# Side-chain replacements in a minibinder for a glucose-subfamily PTS IIA component

The target is the IIA component of a glucose-subfamily PTS system from Bacillota, or possibly one domain of it.

Target sequence: MFGFGKKEKEIYAPVDGELIQINQVNDPVFSTKAMGEGFAIDPSNGKIFSPIKGTVTSIFPTKHAIGLVDKDGLEVLIHIGIDTVELAGEGFELLVAEGAKVKPSTPLVKVDLDYLAEKGKEATTMIVFPNLKEKKLSIHPGVVEAAATIGTLE

Starting minibinder sequence: MSDRVAKAPATLTDKKTGETFEVTVVWTDKYLFADVPPRGRRAEWIEAPASNVSGFGRLESVDPAKVEGRVLIVKDLSPDDEREYEIRF

Co-folded model of the target and the binder:
């Protein structure tokens, strides 16, 4: 029995890999939750999908980060890798544009994981919710596949 | 490298357009983010490594009280258009 004004939002894995808690990320901006609640995935391949159904609101000029919003105004930031802003867009191939409607099956960007490793960059990919407010993130750490349900917001 | 993050309010000015925003700046000894409040359904961020920020070098990641009155110049990493932002604490 659904629909009595309360509905969990499903969150999907954006990439194949190992899902970890945000406090395990090797970057204090994310691990201290200065950018909000979230989670991360240590990816096993470089094809990044949308963790939600929504719209692309921003793409960083260096292509390593993408902002999304859902129909309810929930903001999501996808940040690909640690210190990857320094790559100035090299190693990232955009598959969407600002304003695109997306869903968990929609690929957003291809990341050259070998290139990141060559440049000494960790590919850990952070998903954060800057305006989560009172909603509670429930996630399930472990090995995940892109587009699989990995948790909920309630 | 510090494992700590610092955070402080500031004013961000896009030097090309003159547009000014009240922002929250989050930084470490390696880089900063400037978190612009959403306008409608958009979120805007600026992320810059320390090498792209004039005045960054002595930002201790752990003491926001030492940034009062500082002015940073942030250079855009876009290869086609050199853009600068001013951040005033």

All structures and changes in binding described here are computational predictions, unconfirmed by measurement.

## The central strands

Trial 1 combines Tyr31Phe, Phe33Val and Pro49Asp, and greatly underperforms the starting design in silico. In the original binder, Tyr31 hydrogen-bonds to target Asp27, while Phe33 rests against target Val29, Phe30, Met35 and His79. The variant cannot be placed reliably. Losing both a hydroxyl and a large ring in strand 3 may be responsible, although no replacement is tested alone.

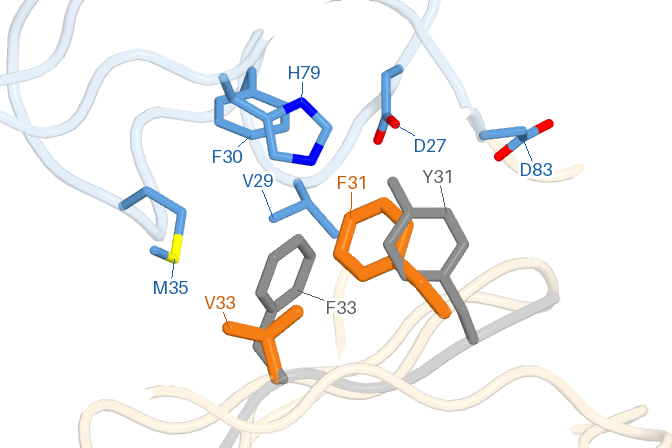
Phe33Val and Tyr31Phe laid onto the earlier pose near target Asp27, Val29 and Met35, with old side chains gray, new ones orange and target residues blue. Throughout, dashed lines are the polar contacts of just the one model drawn; the text follows the consensus of the predictions, so the two can differ.

With Lys7Tyr, Arg41Gln and Glu47Ser, trial 2 is predicted to bind far worse, and its position on the target is uncertain. Binder Lys7 and Arg41 only graze the target, whereas Glu47, in strand 4, hydrogen-bonds to target His64 and His79. Serine is probably too short to reach both histidines.

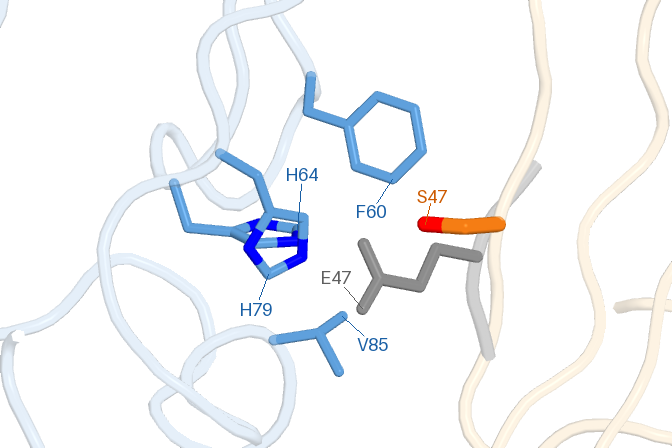
Glu47Ser beside target Phe60, His64, His79 and Val85.

Trial 3 introduces Arg41Asn, Trp45Val and Pro49Phe and comes out behind in the prediction, with no dependable pose. Binder positions 41 and 49 are peripheral, but Trp45, in strand 4, covers target Met35, Phe60, Leu77 and Pro130. Valine would leave much of this hydrophobic patch bare.

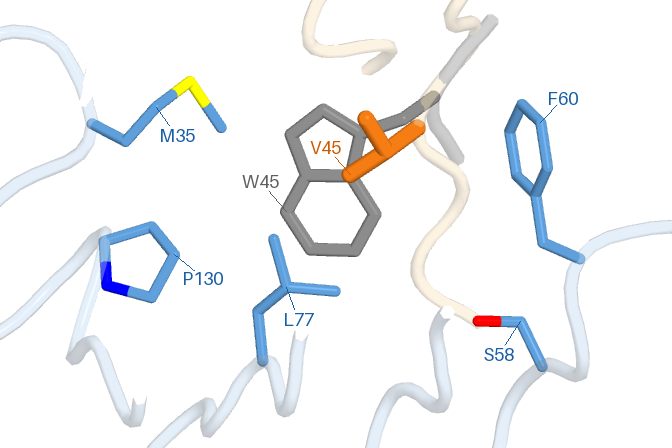
Trp45Val with target Met35, Phe60, Leu77 and Pro130.

Arg4Tyr, Arg42Lys and Pro49Glu leave trial 4 about level with the starting design in silico. Binder loop positions 4 and 42 make little or no contact before or after. Glu49 meets target Glu86, bringing like charges together. Elsewhere, binder Met1 gains contact with target Asn26, while binder Val26 and Phe33 lose target Val29 and Phe30, respectively. Small effects may cancel, and the starting design remains the current lead.

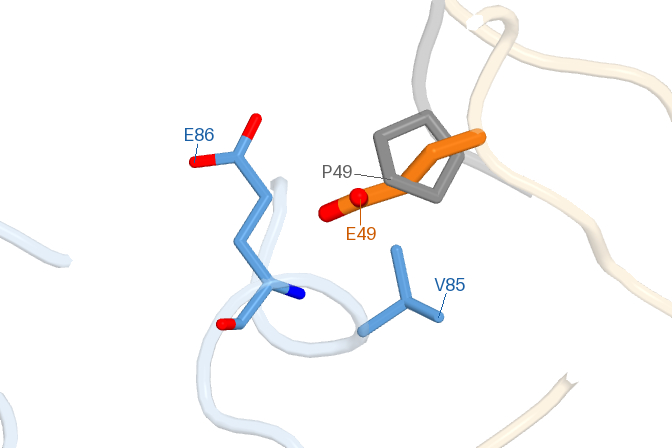
Pro49Glu next to target Val85 and Glu86.

## The loops and neighbouring strand positions

Trial 5 makes the single replacement Lys30Glu and is predicted to bind worse. The binder's loop lysine forms a salt bridge with target Asp83. Reversing its charge would turn attraction into repulsion, a likely reason that the variant finds no clear placement.

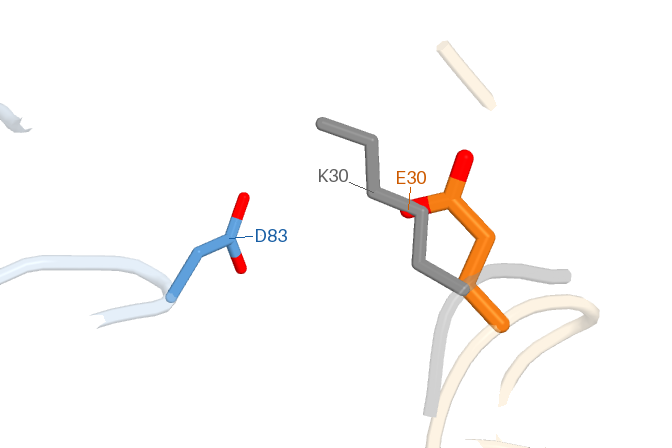
Lys30Glu opposite target Asp83.

Thr28Ala, Arg41Tyr and Trp45Met put trial 6 far behind in the prediction, without a trustworthy pose. Binder Thr28 and Arg41 lie at the fringe of the interface, so suspicion falls on position 45. Methionine is hydrophobic, but lacks the broad, rigid face that tryptophan presents to the target.

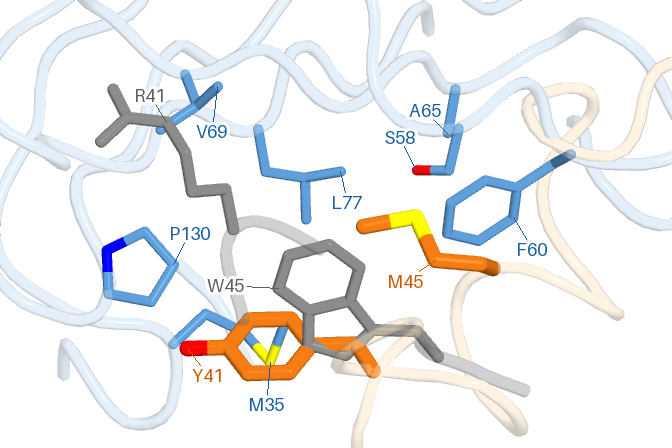
Trp45Met and Arg41Tyr laid onto the earlier pose, near target Met35, Phe60, Val69 and Leu77.

In trial 7, Val5Thr alone underperforms in silico and leaves the binding geometry uncertain. Binder Val5 sits in a loop against target Pro28. Threonine is similar in shape but exchanges a methyl for a hydroxyl, which suggests that this contact favors a nonpolar surface.

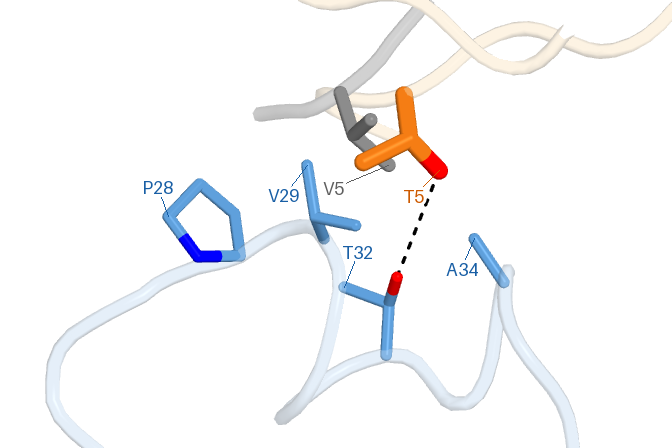
Val5Thr near target Pro28, Val29, Thr32 and Ala34.

Trial 8 pairs Arg41Asp with Glu47Pro and is predicted to bind much worse. No reliable complex emerges. Proline cannot reproduce the hydrogen bonds from binder Glu47 to the target histidines and may distort strand 4, though the charge reversal at position 41 could also contribute.

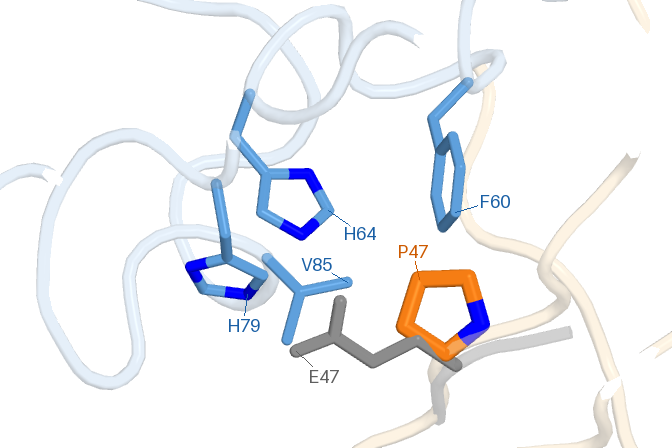
Glu47Pro facing target His64, His79 and Val85.

Val5Thr returns in trial 9 alongside Tyr31Thr and Trp45Phe, and the combination underperforms heavily in silico, again with an unresolved pose. Threonine at binder position 31 probably cannot reach target Asp27 and Val29 as tyrosine does, and phenylalanine offers less surface than tryptophan. Since Val5Thr is unfavorable by itself, this says little about phenylalanine alone.

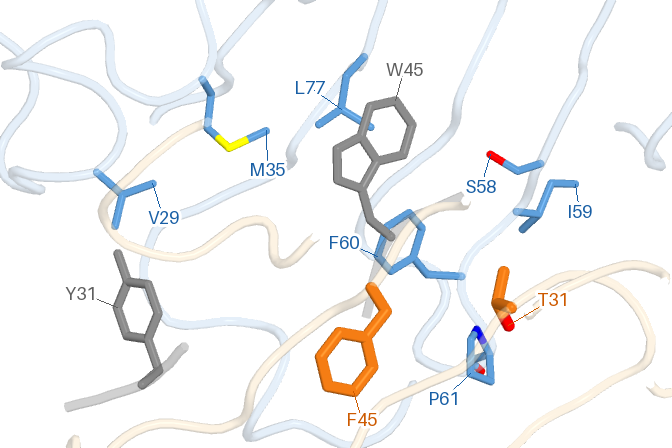
Trp45Phe and Tyr31Thr with target Val29, Met35, Phe60 and Leu77.

## Strand 5 and the edges of the hydrophobic patch

Trial 10, with Asp35Arg and Leu77Lys, comes out ahead of the starting design in the prediction. Binder Asp35, in strand 3, has no persistent target contact, whereas arginine forms a salt bridge with target Glu75 and lies against Pro130. Binder position 77 merely shifts from brushing target Thr62 and Val85 to brushing Ala88. The salt bridge is the likelier explanation, and both replacements enter the current lead.

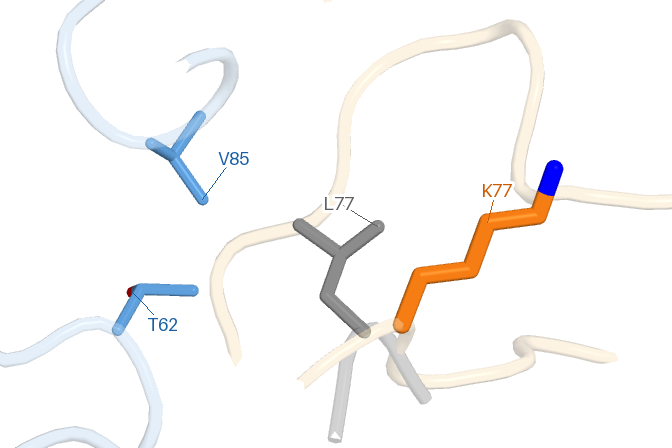
Leu77Lys near target Thr62 and Val85.

The lone replacement in trial 11, Asp76Glu, outperforms the current lead in silico and is kept. This strand 5 residue of the binder rests on target Pro61 in both versions. The extra methylene may improve the fit, but the contacts do not explain the gain.

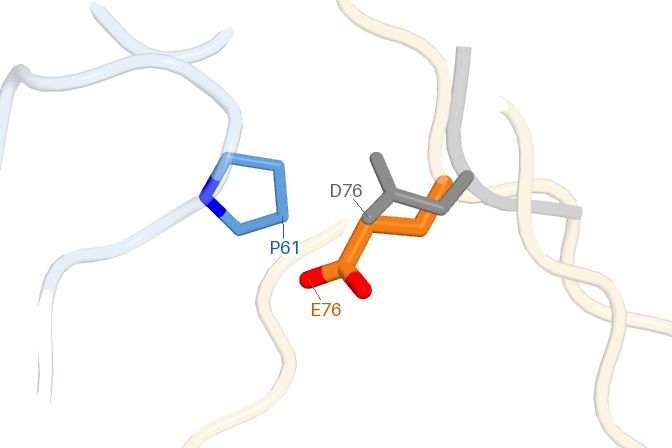
Asp76Glu beside target Pro61.

Trial 12 brings together Lys30Arg, Trp45Tyr and Pro79Val and is predicted to bind better. Binder Arg30 preserves the salt bridge to target Asp83. Tyr45 covers the same hydrophobic residues as tryptophan and adds a hydrogen bond to target Glu75. Binder Val79 contacts target Glu90 and forms a main-chain hydrogen bond with target Ala88, perhaps because valine has the amide hydrogen that proline lacks. Credit cannot be divided among these replacements, and all are carried forward.

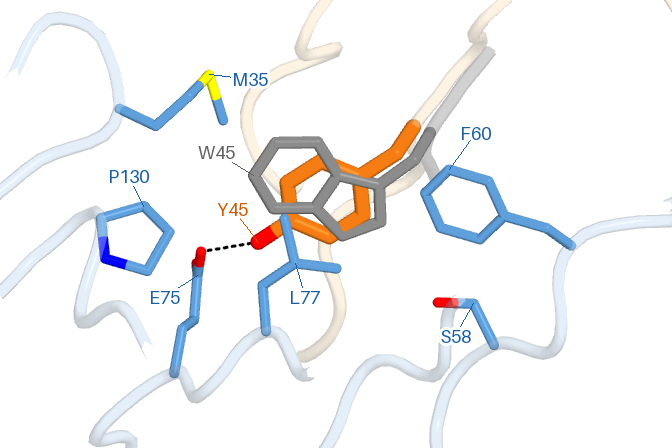
Trp45Tyr among target Met35, Phe60, Glu75, Leu77 and Pro130.

Pro38Ala and Tyr45Leu send trial 13 behind the current lead in the prediction. Binder Ala38 gains a backbone hydrogen bond to target Glu75. Leu45, however, retains only target Phe60 and Leu77, giving up Met35, Pro130 and the tyrosine's bond to Glu75. The loss of the ring and its hydroxyl plausibly outweighs the new loop contact.

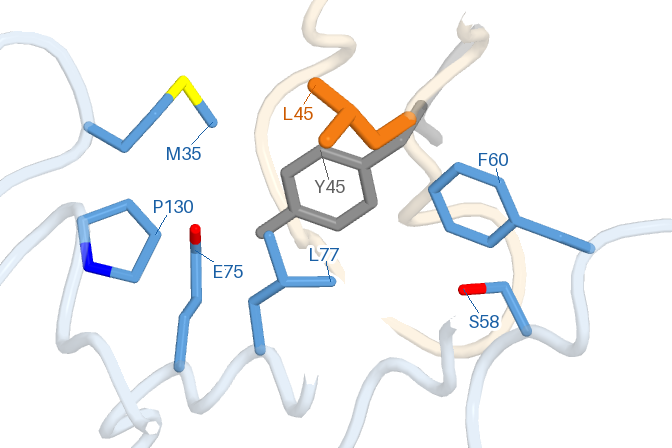
Tyr45Leu with target Met35, Phe60, Glu75, Leu77 and Pro130.

## Aromatic and charged positions across the sheet

Trial 14 carries Phe33Leu, Arg41Lys and Glu44Leu, outperforms in silico and becomes the current lead. Binder Leu33 keeps target Met35 but loses Phe60 and Leu77, while positions 41 and 44 remain marginal. Elsewhere, binder Arg30 gains a salt bridge to target Glu86, and binder Arg83 settles against target Pro61. A small repositioning may explain the gain, since the replaced side chains add no substantial contact themselves.

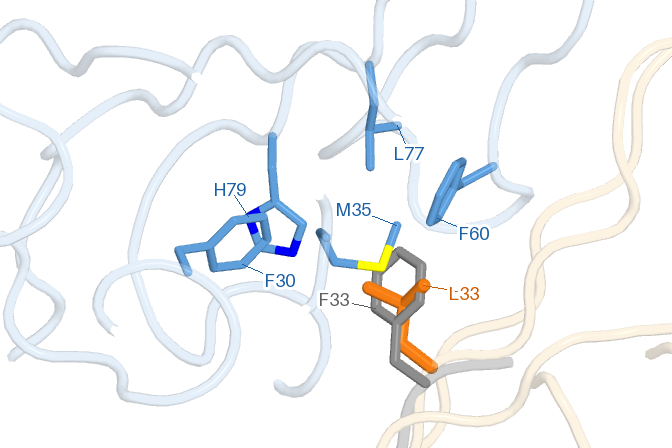
Phe33Leu near target Phe30, Met35, Phe60, Leu77 and His79.

Arg35Gln, Arg42Val and Lys77His make up trial 15, which is predicted to bind worse. Neutral Gln35 only skims target Glu75 and Pro130, and binder Arg30 loses its link to target Glu86. Binder positions 42 and 77 contribute little contact in either form. Together with trial 10, this suggests that Glu75 favors a positive partner.

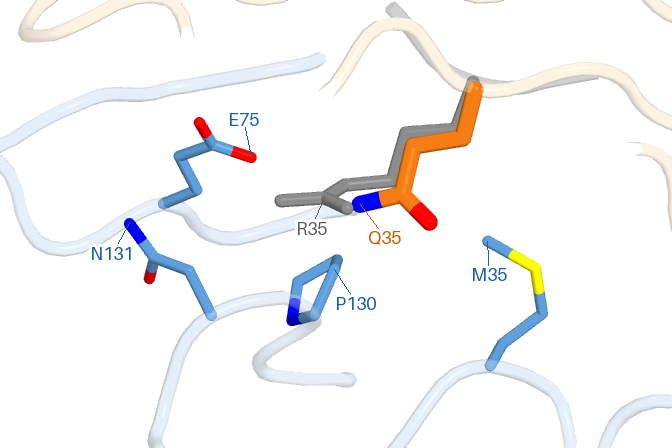
Arg35Gln beside target Met35, Glu75, Pro130 and Asn131.

Trial 16 restores starting residues through Leu33Phe, Tyr45Trp and Glu76Asp, and comes out behind in the prediction. The larger binder rings touch more of the target, including Val29, Phe30 and Pro130, while Asp76 stays on target Pro61. Yet position 45 loses its hydrogen bond to target Glu75, binder Lys7 its bond to the target Ala34 backbone, and binder Arg30 its bridge to target Glu86. Extra hydrophobic contact apparently does not compensate, although undoing Asp76Glu may also matter.

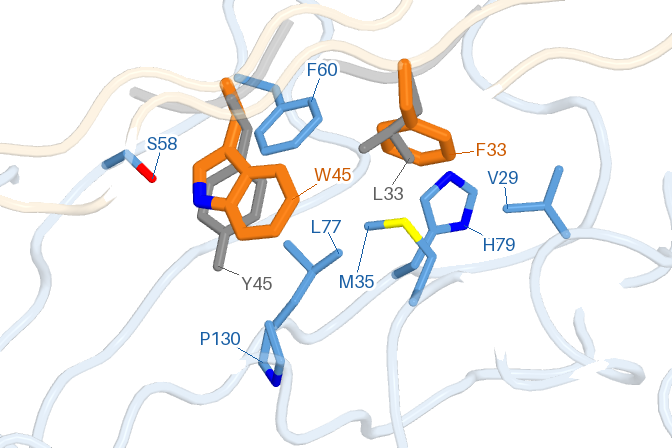
Tyr45Trp and Leu33Phe against target Val29, Met35, Phe60, Leu77 and Pro130.

In trial 17, Arg42Lys, Glu47Asp and Arg83Lys underperform the current lead in silico. Binder Asp47 still hydrogen-bonds to both target histidines but otherwise loses contact with His79. Binder Lys83 leaves target Pro61, Lys42 only grazes target Thr57, and binder Arg30 again loses target Glu86. Every charge is conserved, so side-chain reach and shape probably matter here.

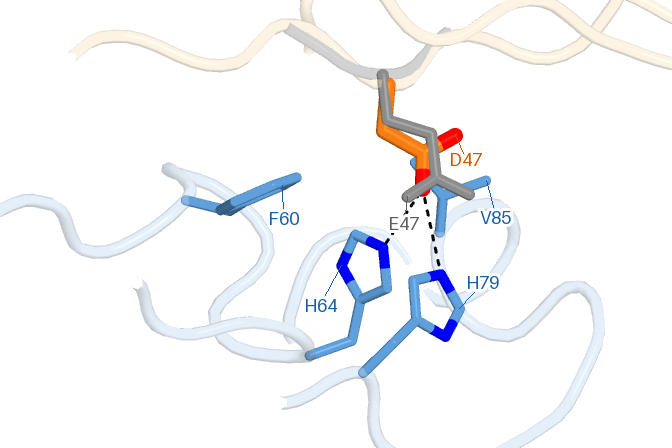
Glu47Asp with target Phe60, His64, His79 and Val85.

## The resulting interface

The best design overall is that of trial 14, which also inherits the replacements of trials 10, 11 and 12. It is predicted to bind far better than the starting design, and its interface is modelled with confidence.

Final sequence: MSDRVAKAPATLTDKKTGETFEVTVVWTDRYLLARVPPRGKRALYIEAPASNVSGFGRLESVDPAKVEGRVLIVKEKSVDDEREYEIRF

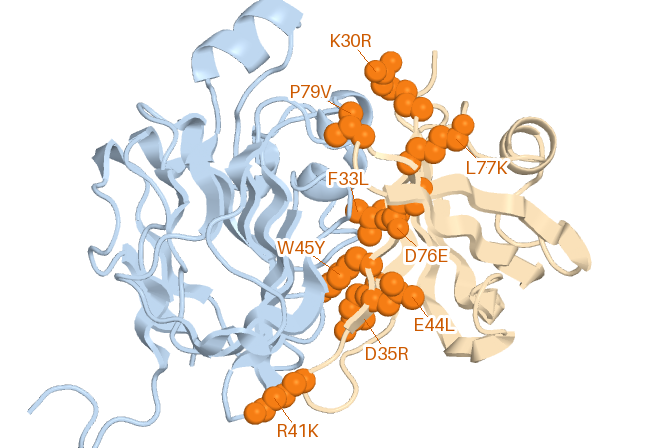
The final complex, with the target pale blue, the binder pale orange and side chains that differ from the start shown as orange spheres.

The predictions favor a binder that covers the target's hydrophobic patch and satisfies the polar groups around it. At binder position 45 they favor tyrosine, which lies on target Phe60 and Leu77 and hydrogen-bonds to Glu75. Glutamate at 47 engages target His64 and His79. Leucine at 33 suffices against target Met35, while Val5 and Tyr31 cover target Pro28 and Val29, with the tyrosine also bonding to Asp27.

Around this centre, the predictions favor arginine at binder position 30 for target Asp83 and Glu86, and at 35 for target Glu75. Binder Glu76 and Arg83 rest on target Pro61, and binder Val79 pairs with the backbone of target Ala88.

The predictions argue against an acid at binder position 30 and threonine at 5, each tested alone. Combined replacements also caution against a nonaromatic residue at 45, a shorter side chain at 47, a neutral one at 35, and adding hydrophobic bulk at the expense of hydrogen bonds and salt bridges.